The target was a hemerythrin domain-containing protein from a Candidatus Woesearchaeota archaeon. Its site was a largely helical surface, where glutamates and basic side chains lay among leucines and isoleucines.

Target sequence: MDLIQQLKQEHIEILRLFEGMDLRLLKETIITHLELENNLLYPALAKCKEKEPKELSLKFSKEMIGISKKTLVFFGKYEKINVLKLRKDVEFNKGLAERIMEIKKRFAIEESILFPAYEKYVRG

The binder was an antibody Fv, numbered here sequentially along each chain.

Starting design: VH: EVQLVQSGAEVKKPGSSVKVSCKASGGSLFVYLVSWVRQAPGQGLEWMGGYIPYDDTANYAQKFQGRVTITADESTSTAYMELSSLRSEDTAVYYCARMLLARGRGRGGFPSLSHYWGQGTLVTVSS VL: DIQMTQSPSSLSASVGDRVTITCRASQSISSYLNWYQQKPGKAPKLLIYDASSLQSGVPSRFSGSGSGTDFTLTISSLQPEDFATYYCQQTYSSVWTFGQGTKLEIK

All structures and binding outcomes here were predicted by computation, and none came from an experiment. Each step mutated the reference, meaning the best design so far, which was initially the starting design.

## Step 1: VH 107 and 114

Threonine in place of VH Arg107, with histidine in place of VH Ser114, was predicted to weaken binding greatly. In CDR-H3, Arg107 had formed a salt bridge with target Glu10 and hydrogen-bonded to Thr32, while Ser114 had hydrogen-bonded to target Glu35 and Asn39. The variant had no reliable pose. Threonine lacks arginine's charge and reach, but either mutation could have been responsible.

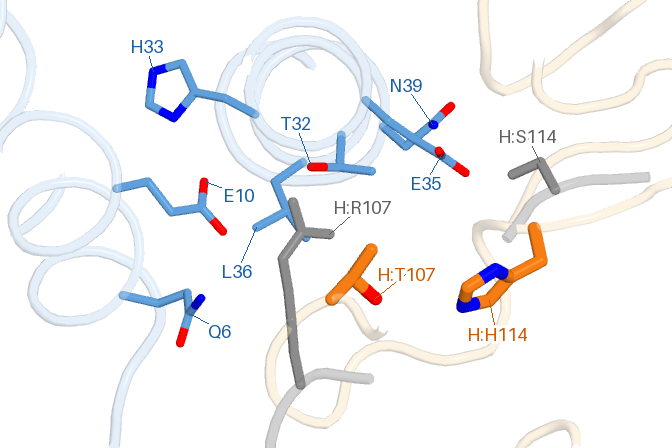
VH Arg107Thr and Ser114His near target Glu10, Thr32, Glu35 and Asn39, with old side chains gray, new ones orange and target residues blue. The close-ups each come from a single predicted structure, whose polar contacts are dashed; the text goes by what most predictions agree on, which may be fewer bonds.

## Step 2: VH 32 and VL 32

Phenylalanine in place of VH Tyr32 and proline in place of VL Tyr32 made a far poorer predicted binder. The VH tyrosine had hydrogen-bonded to target Glu35, the VL tyrosine to target Arg24 and Glu28. Neither new side chain can do this, a plausible cause, although the variant's pose was uncertain.

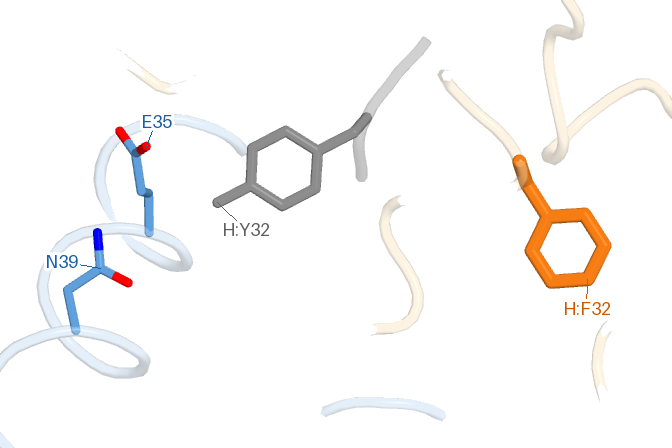
VH Tyr32Phe, overlaid on the earlier pose, with target Glu35 and Asn39.

## Step 3: VH 30 and VL 91

For valine in place of VH Phe30 and tyrosine in place of VL Thr91, the predicted effect was strongly negative. Phe30 had rested against target Ser68, Lys69 and Leu72, and Thr91's backbone had hydrogen-bonded to target Arg24. Without a dependable new pose, the cause remained open.

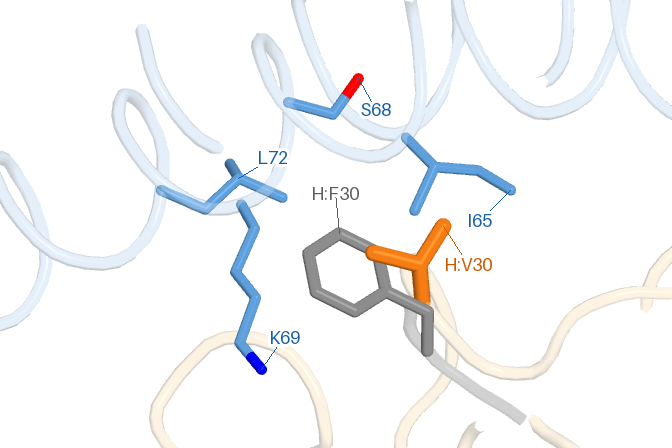
VH Phe30Val with target Ile65, Ser68, Lys69 and Leu72.

## Step 4: VH 111 and VL 92

Leucine in place of VH Pro111, with tryptophan in place of VL Tyr92, was predicted to diminish binding sharply. Pro111 had lain against target Leu40, and Tyr92's backbone had hydrogen-bonded to target Arg24. The variant could not be placed with confidence.

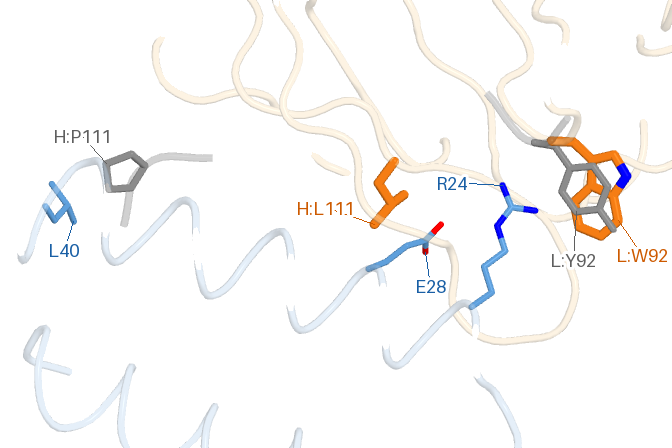
VH Pro111Leu and VL Tyr92Trp, overlaid on the earlier pose, with target Arg24, Glu28 and Leu40.

## Step 5: VH 32

Proline in place of VH Tyr32 gave a poorer predicted binder. Proline touched target Glu35 but lacked tyrosine's hydrogen bond to it. The pose shifted, giving VH Asp55 a salt bridge to target Lys27 while VH Phe30 left target Ser68 and Lys69. The missing hydroxyl or proline's constraint on CDR-H1 may have outweighed the gains.

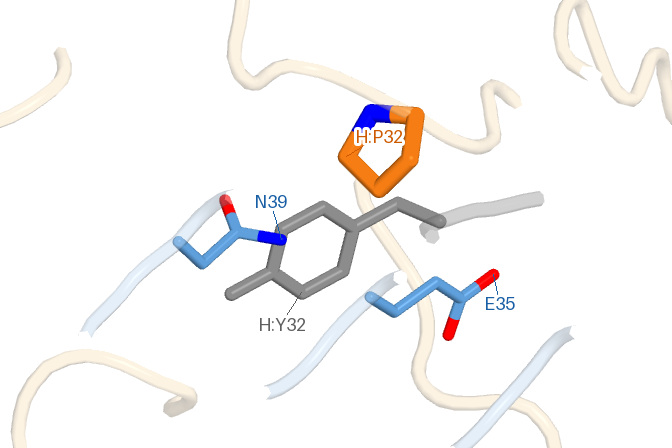
VH Tyr32Pro with target Glu35 and Asn39, the old binder overlaid on the new pose.

## Step 6: VH 111

Leucine in place of VH Pro111, now alone, was predicted to weaken binding severely. No trustworthy pose emerged, and this mutation was enough to account for step 4. Since leucine is also hydrophobic, proline's value probably lay in shaping CDR-H3 or fitting compactly against target Leu40.

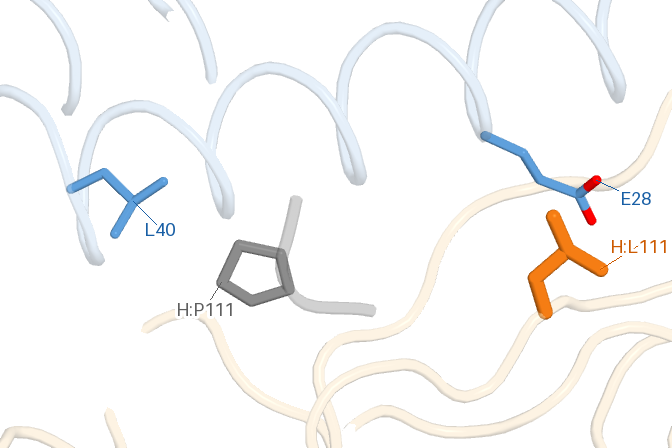
VH Pro111Leu, overlaid on the earlier pose, with target Glu28 and Leu40.

## Step 7: VH 108 and 110

Alanine in place of VH Gly108 and leucine in place of VH Phe110 were predicted to boost binding. Ala108 grazed target Met1, where glycine had made no lasting contact. Leu110 kept phenylalanine's contacts with target Leu3 and Gln6 but gave up Asp2, Leu36 and Leu40.

Elsewhere, VH Tyr32 gained a hydrogen bond to target Asn39, VH Arg105 met target Glu10, and VH Leu113 met target Glu35. A less flexible backbone or a smaller hydrophobic side chain may have seated the loop better, though neither was tested alone. Both mutations entered the reference.

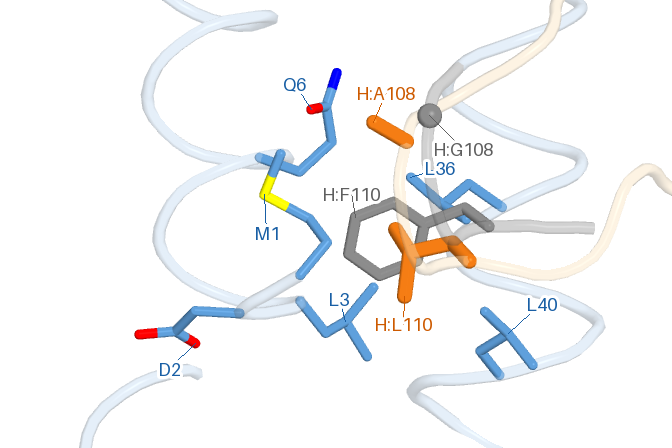
VH Gly108Ala and Phe110Leu with target Met1, Leu3, Gln6, Leu36 and Leu40.

## Step 8: VH 30

Asparagine in place of VH Phe30 produced a better predicted binder. In the reference, the ring had lain on target Ile65, Ser68 and Lys69. Asn30 instead made a backbone hydrogen bond to target Glu35 in a shifted pose. The backbone of VH Ser28 bonded to target Asn39, VH Leu33 reached target Ile31, and VH Tyr32 moved from target Glu35 and Asn39 to Leu72. Removing the ring may have freed CDR-H1 to settle differently. This design became the reference.

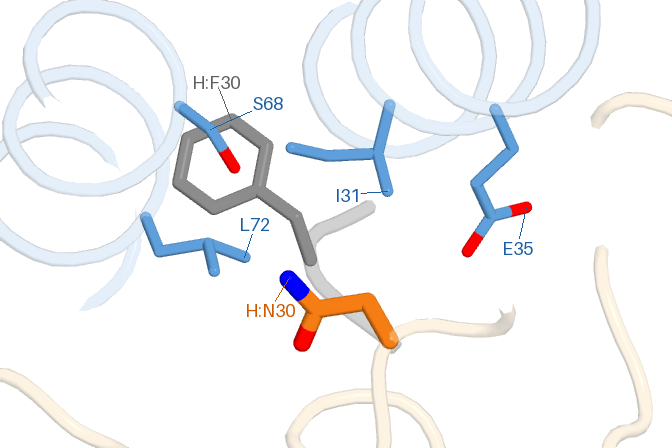
VH Phe30Asn with target Ile31, Glu35, Ser68 and Leu72, the old binder overlaid on the new pose.

## Step 9: VH 107

Tryptophan in place of VH Arg107 had a large negative predicted effect. The pose shifted, and the ring lay against target Met1, Gln6 and Gln9, without the salt bridge to Glu10 or the hydrogen bond to Thr32's backbone. Consistent with step 1, this acidic patch seemed to favor a long, positively charged side chain.

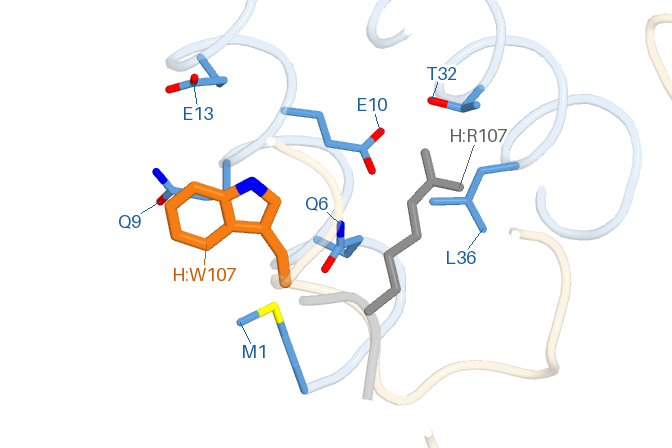
VH Arg107Trp with target Met1, Gln6, Gln9, Glu10 and Thr32.

## Step 10: VH 98 and 100

With asparagine in place of VH Arg98 and arginine in place of VH Leu100, binding was predicted to weaken greatly. Arg98 had formed a salt bridge with target Glu35, and Leu100 had leaned on target Glu28. Losing that bridge was a possible cause, but no reliable pose showed what replaced it.

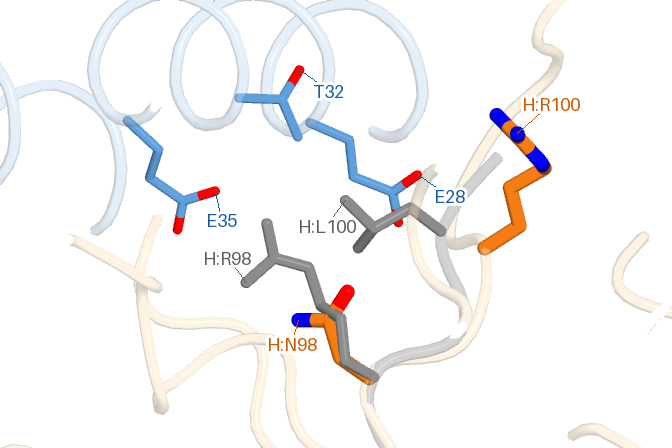
VH Arg98Asn and Leu100Arg, overlaid on the earlier pose, with target Glu28, Thr32 and Glu35.

## Step 11: VH 30

Leucine in place of VH Asn30 left predicted binding essentially unchanged. Contact with target Lys69 replaced the backbone bond to Glu35. As the pose shifted, VH Ser28 lost target Asn39, while VH Tyr32 left target Leu72 and hydrogen-bonded to Glu35. Step 8's gain therefore probably owed more to removing phenylalanine than to asparagine's polarity. The reference kept Asn30.

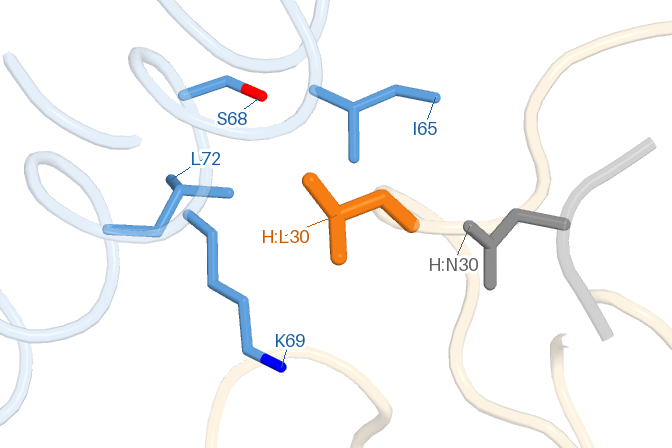
VH Asn30Leu with target Ile65, Ser68, Lys69 and Leu72, the old binder overlaid on the new pose.

## Step 12: VH 54

Tryptophan in place of VH Tyr54 yielded a much poorer predicted binder. This CDR-H2 tyrosine had sat against target Gly76 and Lys77. The larger ring may not have fitted so close to the helix, though the variant's placement was uncertain.

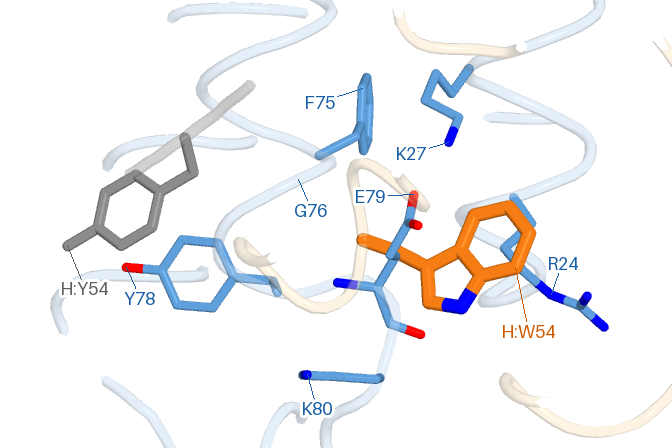
VH Tyr54Trp, overlaid on the earlier pose, with target Lys27, Phe75, Gly76 and Lys80.

## Step 13: VH 32 and 100

Phenylalanine in place of VH Tyr32 and isoleucine in place of VH Leu100 were predicted to diminish binding greatly. The original residues had touched target Leu72 and Glu28, respectively. No convincing pose emerged, and those contacts did not explain why such conservative changes cost so much.

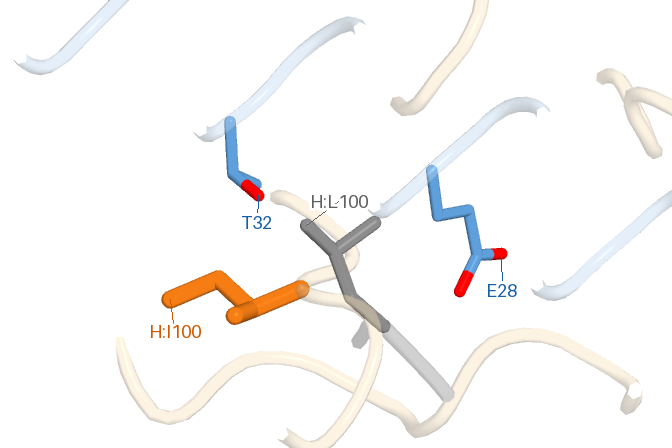
VH Leu100Ile, overlaid on the earlier pose, with target Glu28 and Thr32.

## Step 14: VH 52

For leucine in place of VH Ile52, the predicted effect was strongly negative. Contact with target Gly76 gave way to a backbone hydrogen bond to target Lys27. VH Tyr32, Leu33 and Pro53 all lost target Leu72, although VH Tyr54 gained it. Isoleucine's branching near the backbone may have held its neighbors around that hydrophobic spot.

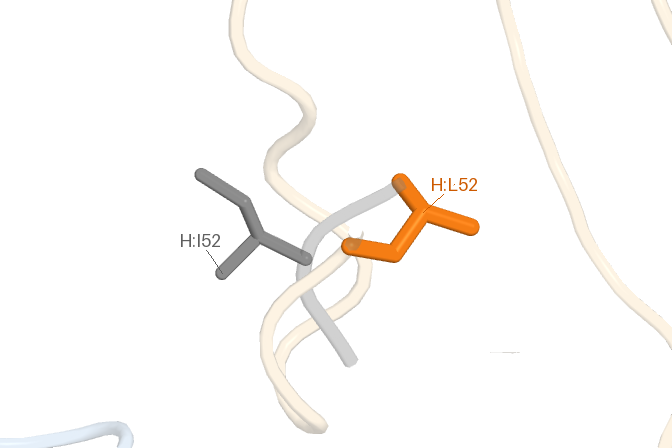
VH Ile52Leu, the old binder overlaid on the new pose, with no target residue near enough to draw.

## Step 15: VH 106 and 108

Leucine in place of VH Gly106, with lysine in place of VH Ala108, made a far poorer predicted binder. Position 106 lost its faint contact with target Gln6, and position 108 brushed Gln6 instead of Met1. Farther away, VH Tyr32 and Leu33 left target Leu72, and VH Ile52 left target Gly76, suggesting that changes in this loop disturbed the wider interface.

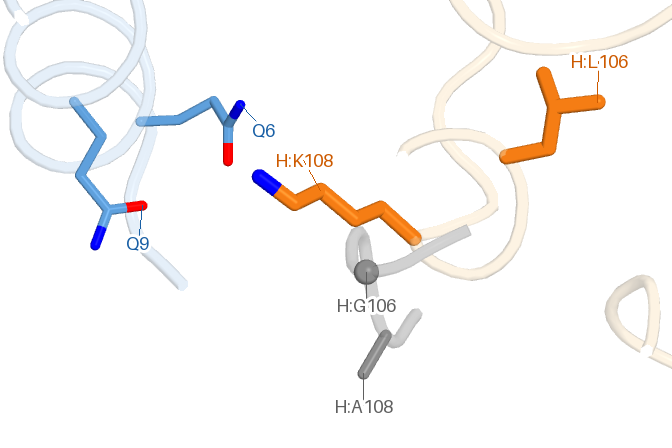
VH Gly106Leu and Ala108Lys with target Gln6 and Gln9, the old binder overlaid on the new pose.

## Step 16: VH 29 and 100

Serine in place of VH Leu29 and isoleucine in place of VH Leu100 were predicted to weaken binding sharply. Leu29 had skimmed target Glu35, and Leu100 had rested on target Glu28. Neither replacement held a contact, and the binder adopted a different pose. Ile100, shared with step 13, was a suspect but was never isolated.

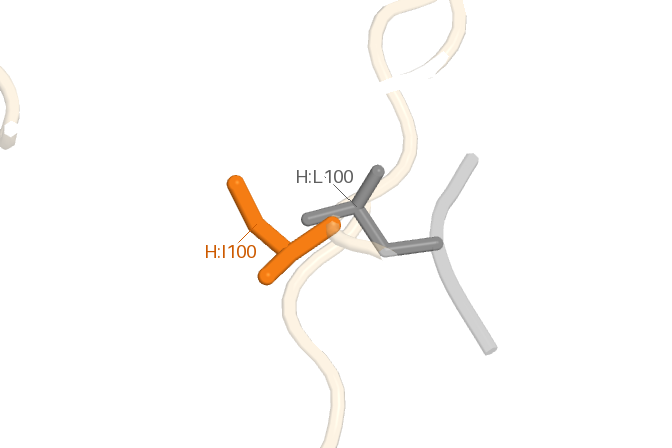
VH Leu100Ile, the old binder overlaid on the new pose, with no target residue near enough to draw.

## Step 17: VH 100 and 108

Glutamine in place of VH Leu100 and tyrosine in place of VH Ala108 had a large negative predicted effect. Leu100 had contacted target Glu28, and Ala108 had just reached target Met1. Polarity at 100 or bulk at 108 could have been responsible, but the new pose was unresolved.

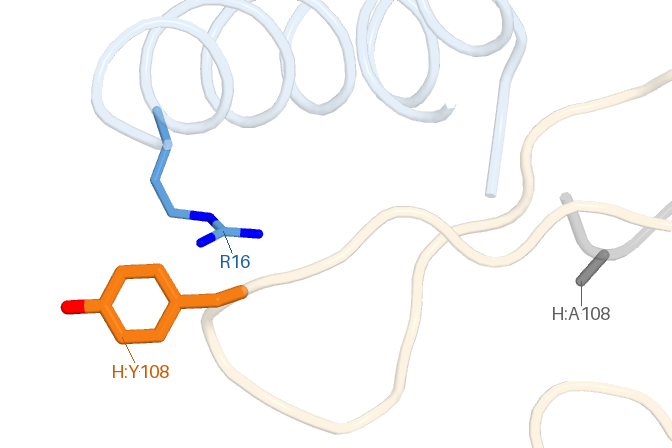
VH Ala108Tyr, overlaid on the earlier pose, with target Arg16.

## What the predictions favored

The best design came from step 8 and carried VH Asn30, Ala108 and Leu110, with VL unchanged. It was a far better predicted binder than the start, with a confidently modelled interface.

Final design: VH: EVQLVQSGAEVKKPGSSVKVSCKASGGSLNVYLVSWVRQAPGQGLEWMGGYIPYDDTANYAQKFQGRVTITADESTSTAYMELSSLRSEDTAVYYCARMLLARGRGRAGLPSLSHYWGQGTLVTVSS VL: DIQMTQSPSSLSASVGDRVTITCRASQSISSYLNWYQQKPGKAPKLLIYDASSLQSGVPSRFSGSGSGTDFTLTISSLQPEDFATYYCQQTYSSVWTFGQGTKLEIK

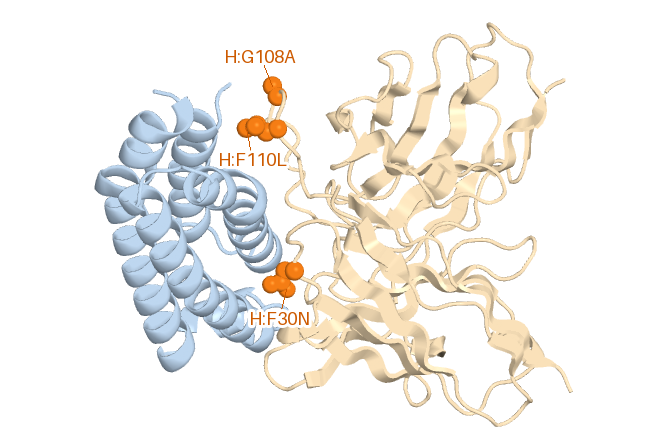
The final complex, target pale blue and binder pale orange, with side chains that differ from the start as orange spheres.

The predictions favored positive charge facing the target's glutamates, with VH Arg107 at Glu10 and, on less direct evidence, VH Arg98 at Glu35. Nonpolar CDR-H3 residues surrounded these bridges: Leu100 and Leu101 at target Glu28, Leu110 at target Leu3, Pro111 at target Leu40, and Leu113 at target Leu36. VH Tyr32, Leu33 and Pro53 covered target Leu72, while VH Ile52 and Tyr54 fitted against target Gly76. VL 91 to 93 held target Arg24 through backbone hydrogen bonds.

The predictions also favored asparagine or leucine over phenylalanine at VH 30, and alanine at VH 108 paired with leucine at 110. They argued against replacing VH Arg107 or Pro111, putting proline at VH 32, reshaping VH Ile52 or enlarging VH Tyr54. Changing VH Leu100 or adding bulk at VH 106 and 108 also looked unfavorable, though these mutations were only tried in pairs.